# Designing a nanobody against a putative phosphopantetheine binding protein

The target is a putative phosphopantetheine binding protein from Actinomycetes: MGNITTQEAQDWLIDKIAHRLGVEPSAVPPEQYFDELDLDSTEALILAGEMENWLGFELQTTALWYHPTIKDLAAHLAEEVAQRASA

The starting nanobody, numbered sequentially along its chain like the target, is: QVQLQESGGGLVQAGGSLRLSCAASGRTDGIYAMAWFRQTPGKEREFVAAIGLRRGLPLYADSVKGRLTISRGNAKNTVSLQMNVLKPDDTAVYYCAAFSYEDGKVEVYWGQGTQVTVSS

Modelled complex:
Amino acid sequence: MGNITTQEAQDWLIDKIAHRLGVEPSAVPPEQYFDELDLDSTEALILAGEMENWLGFELQTTALWYHPTIKDLAAHLAEEVAQRASA
Amino acid sequence: QVQLQESGGGLVQAGGSLRLSCAASGRTDGIYAMAWFRQTPGKEREFVAAIGLRRGLPLYADSVKGRLTISRGNAKNTVSLQMNVLKPDDTAVYYCAAFSYEDGKVEVYWGQGTQVTVSS
């Protein structure tokens, strides 16, 4: 997996969440807290698994709490990919 | 600026139950999630469970799934951890944590901890 931008990670997250919620991507604001979305724990874990498959590494369960919005998590993912690419 | 008060720890027989509680006070308007972590001597603090304070989305560590339940309390900025079918391996100090969004940054506040001891 090569480097990704924050915008690419944000777009990926929005697309996956919109698909799961059955809404248009425009209805999923990046500033919204994950805990404000109509996702349950099973759906959140499925999303986490999809992220790990996409990125090729495991994420800590706590990531959603340390990075509580789509925008915050997207920035974290881009940084994490960059750090692993340079190692 | 955030104070956390844990309660409910103690000594219990294996297979038994305990309910931990935590209340946040002080400057709490930025708190968006609360959590439980635990620590045994010589090890790093381990995530147990967290719950969001908006819709109540709970997430659990794999090691505790199905036995422990985190829930929001009736009072604002309170959480509980219902601990069932306790095992000696659950013996630890349990810390409450509050995740707060302050000035564009996440701050994590910690309680002093409450001891849970599970005897065989």
């Amino acid at each position: 997996m090569g480097n990704i931008t924050t915008q690419e990670a944000q777009d990926w997250l929005i697309d996956k969440i919109a698909h799961r919620l059955g809404v248009e991507p425009s209805a999923v604001p990046p500033e919204q807290y994950f805990d404000e979305l109509d996702l349950d724990s099973t759906e959140a874990l499925i999303l986490a698994g999809e992220m790990e498959n996409w990125l090729g590494f495991e994420l800590q369960t706590t990531a959603l709490w340390y990075h509580p919005t789509i925008k915050d998590l997207a920035a974290h993912l881009a940084e994490e990919v960059a750090q692993r690419a340079s190692a | 600026q955030v104070q956390l008060q844990e309660s409910g720890g103690g000594l219990v027989q294996a297979g038994g139950s305990l309910r931990l509680s935590c209340a946040a006070s002080g400057r709490t308007d930025g708190i968006y999630a609360m959590a439980w972590f635990r620590q045994t001597p010589g090890k790093e603090r381990e995530f147990v469970a967290a719950i969001g304070l908006r819709r109540g989305l709970p997430l659990y560590a794999d090691s505790v799934k199905g036995r422990l339940t985190i829930s929001r309390g009736n009072a604002k900025n309170t959480v509980s951890l219902q601990m069932n079918v306790l095992k000696p391996d659950d013996t630890a100090v349990y810390y409450c944590a509050a995740f707060s969004y302050e000035d564009g940054k996440v701050e994590v506040y910690w309680g002093q901890g409450t001891q849970v001891t599970v005897s065989s």

Every structure here is a computed model, and every binding outcome is a prediction drawn from those models, not a measurement.

## 1. G56N and L57F

How does a design with G56N and L57F, both in CDR2, compare with the starting nanobody? Its predicted affinity falls far short.

Originally, the backbones of Gly56 and Leu57 hydrogen-bond to the target's Asp35, and the leucine rests against Asp40 and Trp65. After the swaps, the model cannot place the binder reliably. Asparagine may restrict a turn that needs glycine's flexibility, or phenylalanine may be too bulky, but we cannot separate the two.

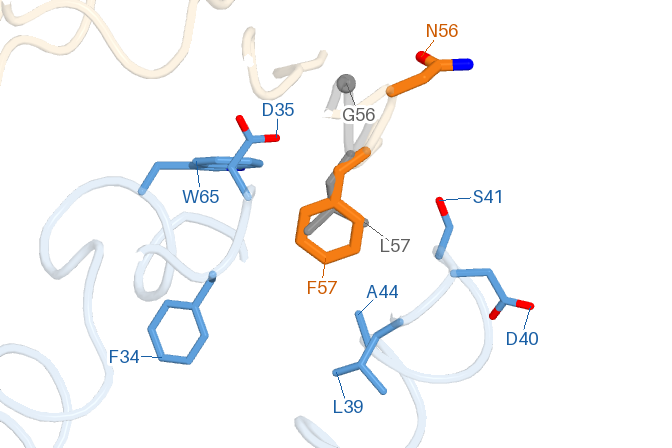
G56N and L57F near the target's Asp35, Asp40 and Trp65, with old side chains in gray, new ones in orange and target residues in blue. Here and below, any dashes link polar atoms that lie close in one sampled model; the discussion ignores those that don't recur across predictions.

## 2. G52I and F99L

Does binding drop with G52I and F99L? Yes, it is predicted to drop sharply.

Gly52 in CDR2 only grazes the target's Asp35 and Trp65, while Phe99 in CDR3 lies against Trp65 and Tyr66. No dependable complex emerges for the variant. Isoleucine may crowd the space that glycine leaves open, and leucine offers less surface to the aromatic pair, so either could be responsible.

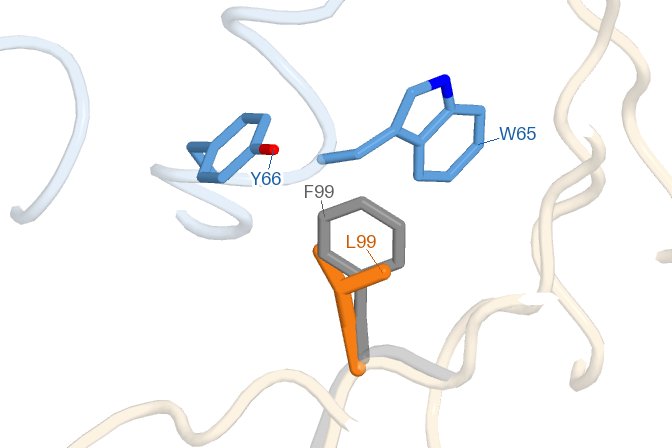
F99L, laid onto the earlier design's pose, beside the target's Trp65 and Tyr66.

## 3. Y101K

Does Y101K impair binding? No, it improves predicted binding, and this design becomes the running best.

Tyr101 in CDR3 touches the target's Tyr33, Pro68 and Asp72 and hydrogen-bonds to that aspartate. Lysine gives up the ring contacts and forms a salt bridge with Asp72. At this spot on an acidic target, a complementary charge appears to be worth more than aromatic packing.

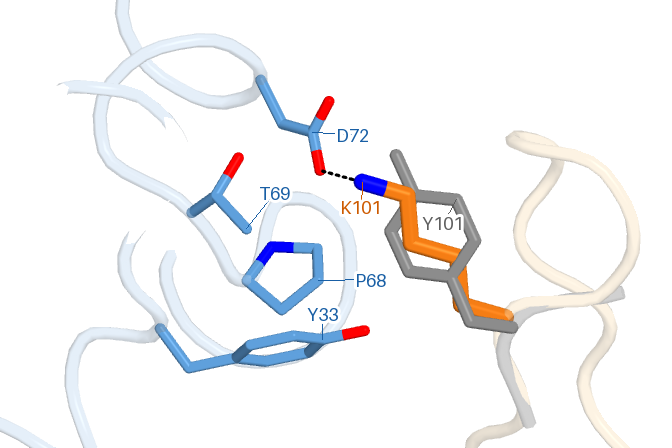
Y101K with the target's Tyr33, Pro68 and Asp72.

## 4. L53I and K101Y

Where do L53I and K101Y leave affinity, relative to the running best? Far lower, according to the prediction.

Restoring tyrosine trades the salt bridge to the target's Asp72 for a hydrogen bond and ring contacts with Tyr33 and Asp72. In CDR2, Ile53 keeps leucine's backbone hydrogen bond to Asp35. However, the binder's Arg55 loses its backbone-to-backbone bond with Asp35 and picks up contacts with Leu37 and Leu39. Undoing the lysine probably explains part of the loss, and the branched isoleucine may add to it by shifting the loop.

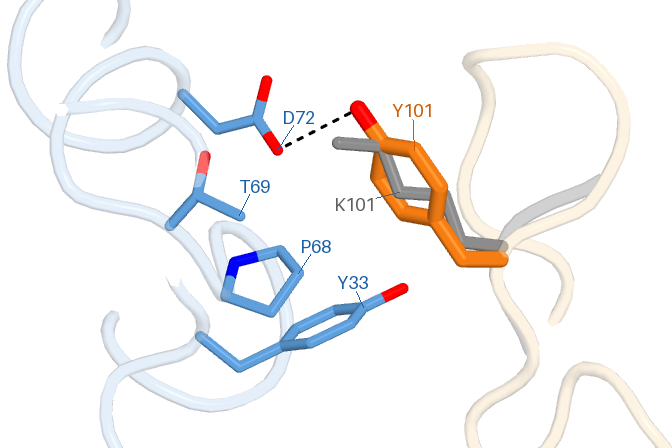
K101Y with the target's Tyr33, Pro68 and Asp72.

## 5. L53F and L57T

With L53F and L57T, does binding weaken? Yes, the modelled loss is large.

Phe53 preserves the backbone bond to the target's Asp35. Thr57, though, hardly reaches Asp35 and Trp65, where leucine made a backbone bond and close side-chain contacts. Nearby, the binder's Pro58 loses its bond to Ser41, Leu59 leaves Leu45, and framework Phe47 leaves Thr61. A short, polar threonine plausibly fills leucine's place poorly, although the phenylalanine may contribute.

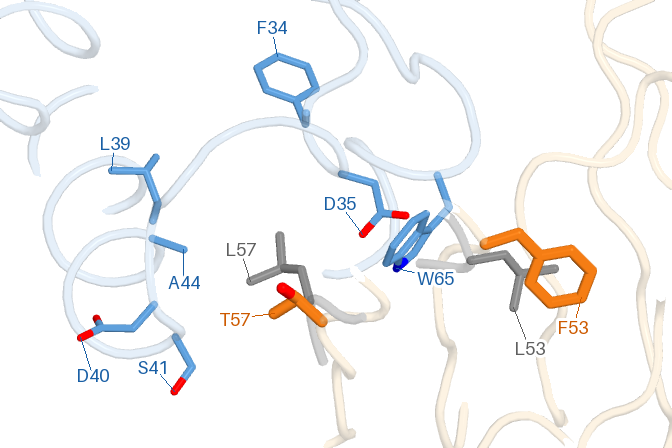
L53F and L57T near the target's Asp35, Asp40, Ser41 and Trp65.

## 6. S100D

Does S100D harm binding? No, predicted binding stays about the same, and the running best keeps its serine.

Neither serine nor aspartate at this CDR3 position makes lasting contact with the target. That probably explains why an added negative charge is tolerated, even right beside the binder's Lys101.

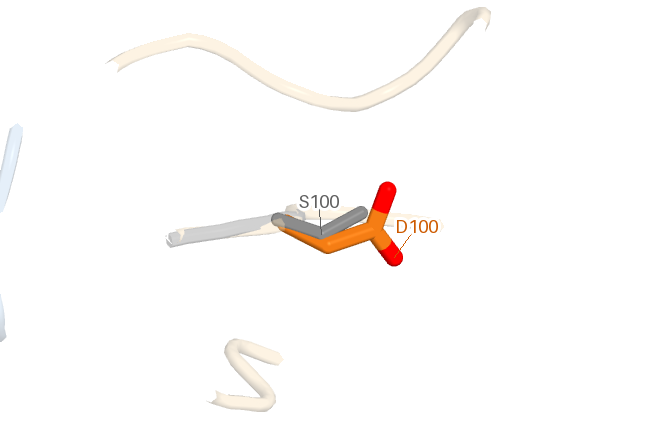
S100D, with no target residue close enough to be drawn.

## 7. R55N

How does R55N measure up against the running best? It is predicted to bind far less well.

Arg55 in CDR2 hydrogen-bonds through its backbone to the target's Asp35, lies along Asp35 and Glu36, bonds to the backbone of Leu37 and forms a salt bridge with Asp38. With asparagine, the model finds no convincing way to dock. A short, neutral side chain presumably cannot match arginine's reach and charge across this acidic stretch.

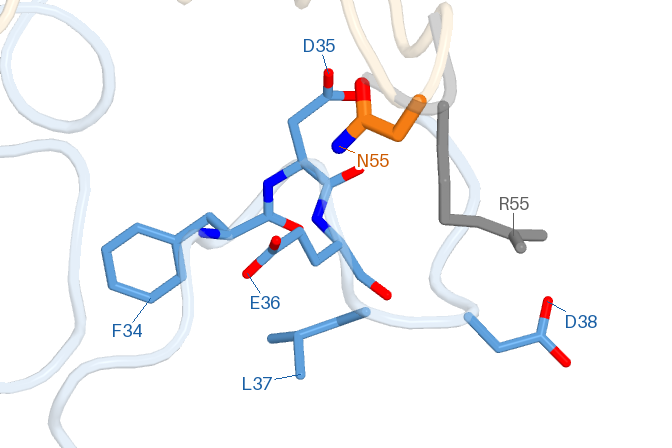
R55N, laid onto the earlier design's pose, near the target's Asp35, Glu36, Leu37 and Asp38.

## 8. Y32L and R55F

Does binding fall with Y32L and R55F? Yes, the computed fall is steep.

Tyr32 in CDR1 nestles among the target's Tyr33, Trp65 and Pro68 and hydrogen-bonds to the backbone of Trp65. Leucine has no hydroxyl for that bond, and Phe55 has no charge to pair with Asp38. The variant's placement is too uncertain to read contacts from, and either swap could account for the loss.

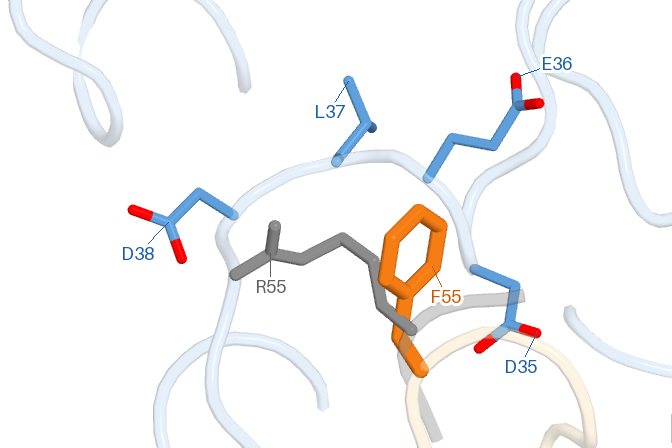
R55F near the target's Asp35, Glu36, Leu37 and Asp38.

## 9. Y32I and L57K

Do Y32I and L57K impair binding? Yes, severely, in the prediction.

Isoleucine removes the ring and hydroxyl that Tyr32 presents to the target's Trp65 region. Lysine puts a charge where Leu57 meets Asp35, Asp40 and Trp65. The aspartates might welcome that charge, but the tryptophan probably suits leucine better. With no trustworthy model of the complex, we cannot divide the blame.

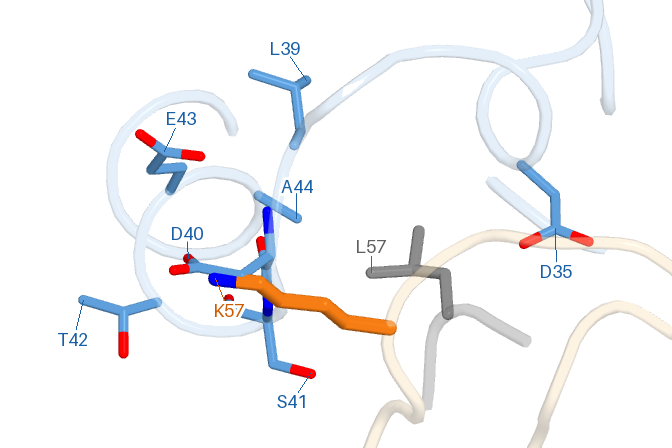
L57K, laid onto the earlier design's pose, near the target's Asp35, Asp40 and Ser41.

## 10. A50I and L53F

How does the pair A50I and L53F compare with the running best? It falls short in predicted affinity.

Ile50 in CDR2 touches the target's Trp65, as alanine does, and Phe53 keeps the backbone bond to Asp35. Yet the binder's Leu57 and Leu59 both lose Trp65, and Phe47 loses Thr61. The larger isoleucine may hold the tryptophan away from its other partners, though this design does not test it alone.

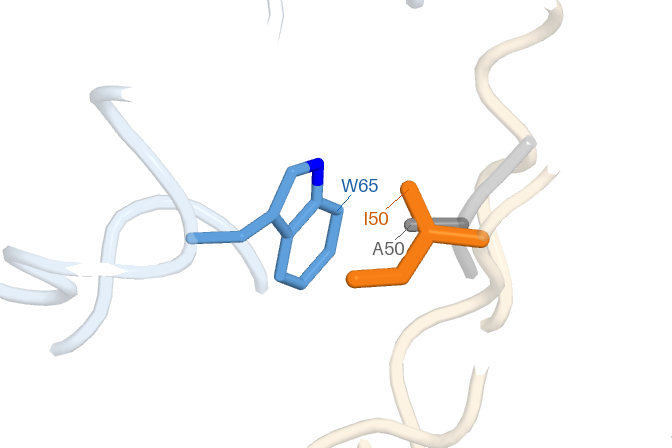
A50I beside the target's Trp65.

## 11. Y32K

Does affinity drop with Y32K? Yes, it is expected to drop a long way.

Tyrosine's contacts with the target's Tyr33, Trp65 and Pro68 give way to a complex the model cannot settle on. This swap stands alone, so we can pin the loss on position 32. Together with the leucine and isoleucine designs, it suggests that this cluster of rings favors an aromatic partner that can also donate a hydrogen bond.

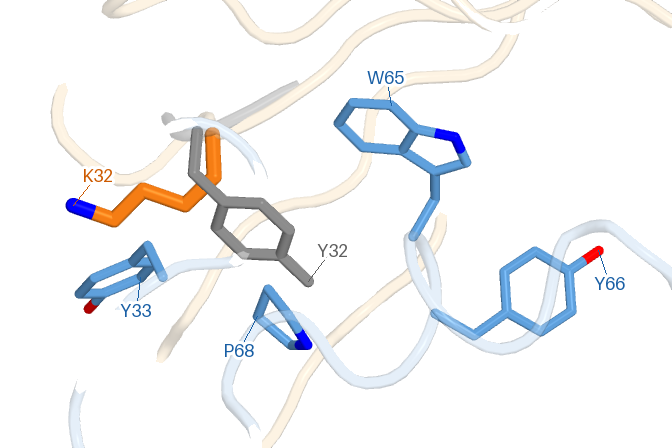
Y32K among the target's Tyr33, Trp65, Tyr66 and Pro68.

## 12. L53Y

Does L53Y hurt binding? Yes, modelled binding is weaker.

Tyr53 makes the same backbone bond to the target's Asp35 as leucine, and the binder's Arg55 even gains contact with Leu37 and Asp38. The contacts do not explain this result. Still, every design that replaces Leu53 ranks lower, so its side chain may help shape CDR2.

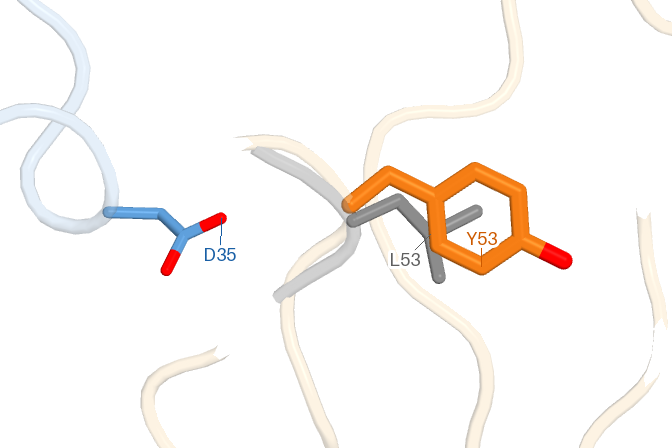
L53Y beside the target's Asp35.

## 13. L57R

How does L57R fare against the running best? Its predicted affinity is much lower.

Arginine reaches into a target loop, touching Leu39 and hydrogen-bonding to the backbones of Leu37 and Leu39. In exchange, it abandons leucine's contacts with Asp35, Asp40 and Trp65. The binder's Leu53 and Arg55 each lose a backbone bond to Asp35 as well. The new bonds seem a poor return for loosening the hold on Asp35 and Trp65.

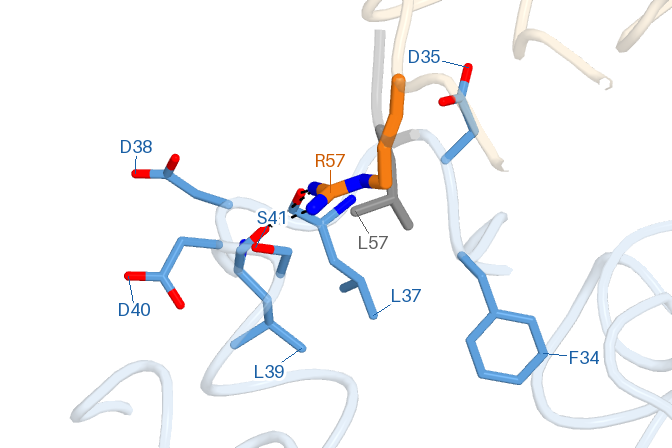
L57R near the target's Asp35, Leu37, Leu39 and Asp40.

## 14. P58A and E102R

Does binding decline with P58A and E102R? No, it is predicted to climb, and both swaps enter the running best.

Ala58 in CDR2 keeps proline's backbone bond to the target's Ser41, while the binder's Leu57 loses contact with Asp40. Position 102 in CDR3 has no stable target contact as either glutamate or arginine, so the contacts offer no clear explanation. Reversing that charge may help attract the acidic target from a distance, or alanine may let CDR2 relax. Neither swap can take the credit alone.

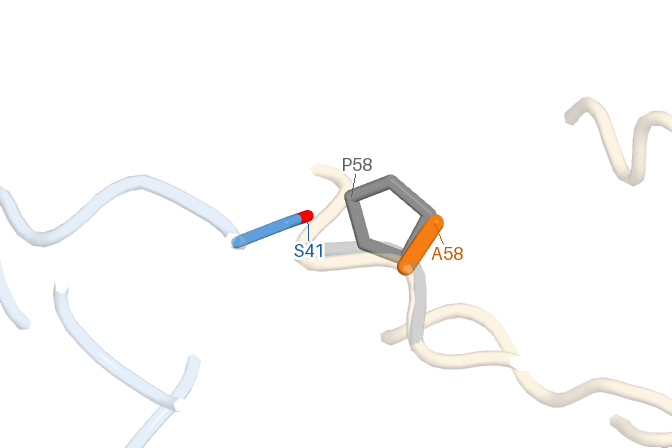
P58A beside the target's Ser41.

## 15. G52N

Does G52N impair binding? Yes, the prediction is far worse.

Gly52 only brushes the target's Asp35 and Trp65, yet with asparagine there the model yields no credible arrangement. The design containing isoleucine here behaves likewise. A residue with little contact can still matter, and this one probably needs glycine's small size or backbone freedom.

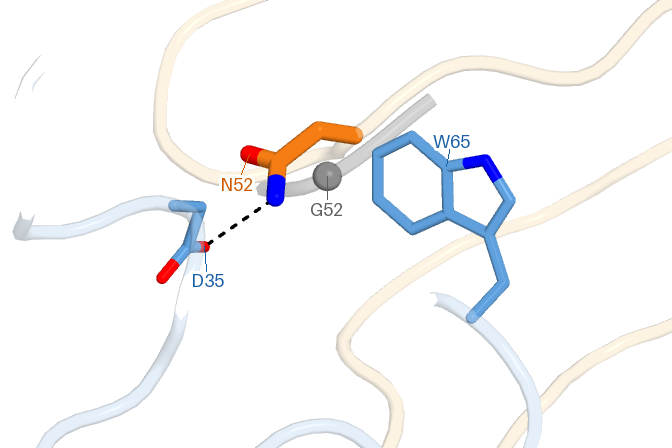
G52N near the target's Asp35 and Trp65.

## 16. R54F and L57R

How does a design with R54F and L57R compare with the running best? It lags far behind in computed affinity.

Phe54 in CDR2 keeps arginine's contacts with the target's Tyr33, Asp35 and Glu36, but cannot form its salt bridge to Glu36. Arg57 again bonds to the backbones of Leu37 and Leu39, giving up Asp35, Ser41 and Trp65. The binder's Arg55 and Gly56 each lose a backbone bond to Asp35. Since L57R alone already brings a large predicted loss, the cost of R54F remains unclear.

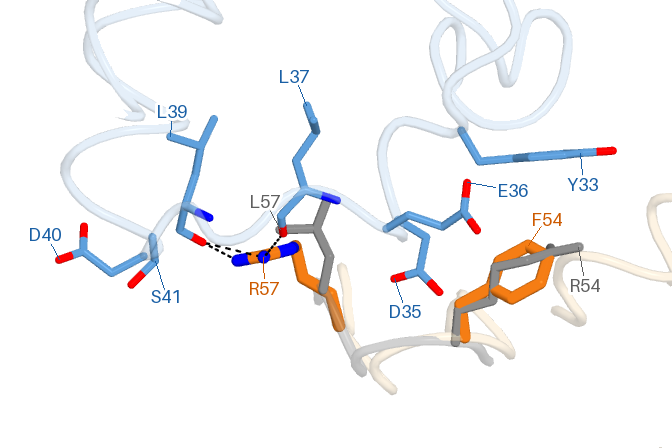
R54F and L57R near the target's Tyr33, Asp35, Glu36, Leu37 and Leu39.

## What does this target want from a binder?

The best design overall is design 14, carrying P58A, Y101K and E102R. It has a confidently modelled interface and is predicted to bind far better than the starting nanobody.

Its sequence is: QVQLQESGGGLVQAGGSLRLSCAASGRTDGIYAMAWFRQTPGKEREFVAAIGLRRGLALYADSVKGRLTISRGNAKNTVSLQMNVLKPDDTAVYYCAAFSKRDGKVEVYWGQGTQVTVSS

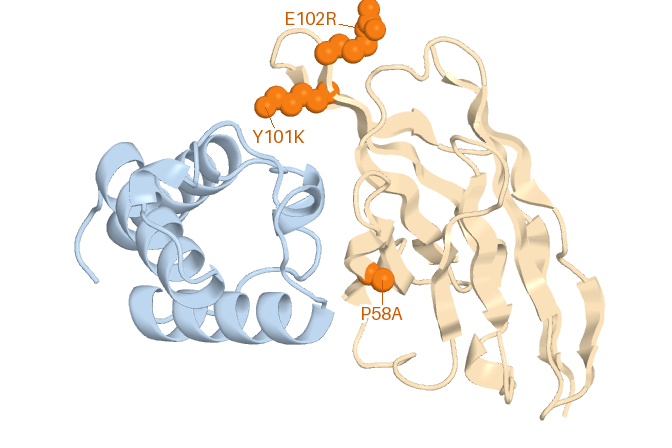
The whole final complex, with the target in pale blue, the binder in pale orange and the side chains that differ from the start as orange spheres.

The predictions favor a CDR2 whose backbone, from Leu53 through Leu57, gathers around the target's Asp35. They favor glycine at 52, leucine at 53 and 57, and arginine at 55 to pair with Asp38. Gly56 and Arg54, which pairs with Glu36, also look worth keeping, though neither is tested alone.

Around the target's Trp65, the models favor a snug, largely nonpolar surface: aromatic Tyr32 and Phe99, small Ala33 and Ala50, and Leu57 and Leu59. Framework Phe37 and Phe47 meet the target's Thr62, while the binder's Val106 and Val108 cover Pro68 and Tyr66.

Positive charge is favored at binder position 101, where lysine meets the target's Asp72, and Ala58 and Arg102 are favored as a pair. But an acidic target does not reward positive charge everywhere. The predictions argue against lysine at 32, arginine at 57, added bulk at 52, and swaps that pull CDR2 away from Asp35 or strip Trp65 of its partners.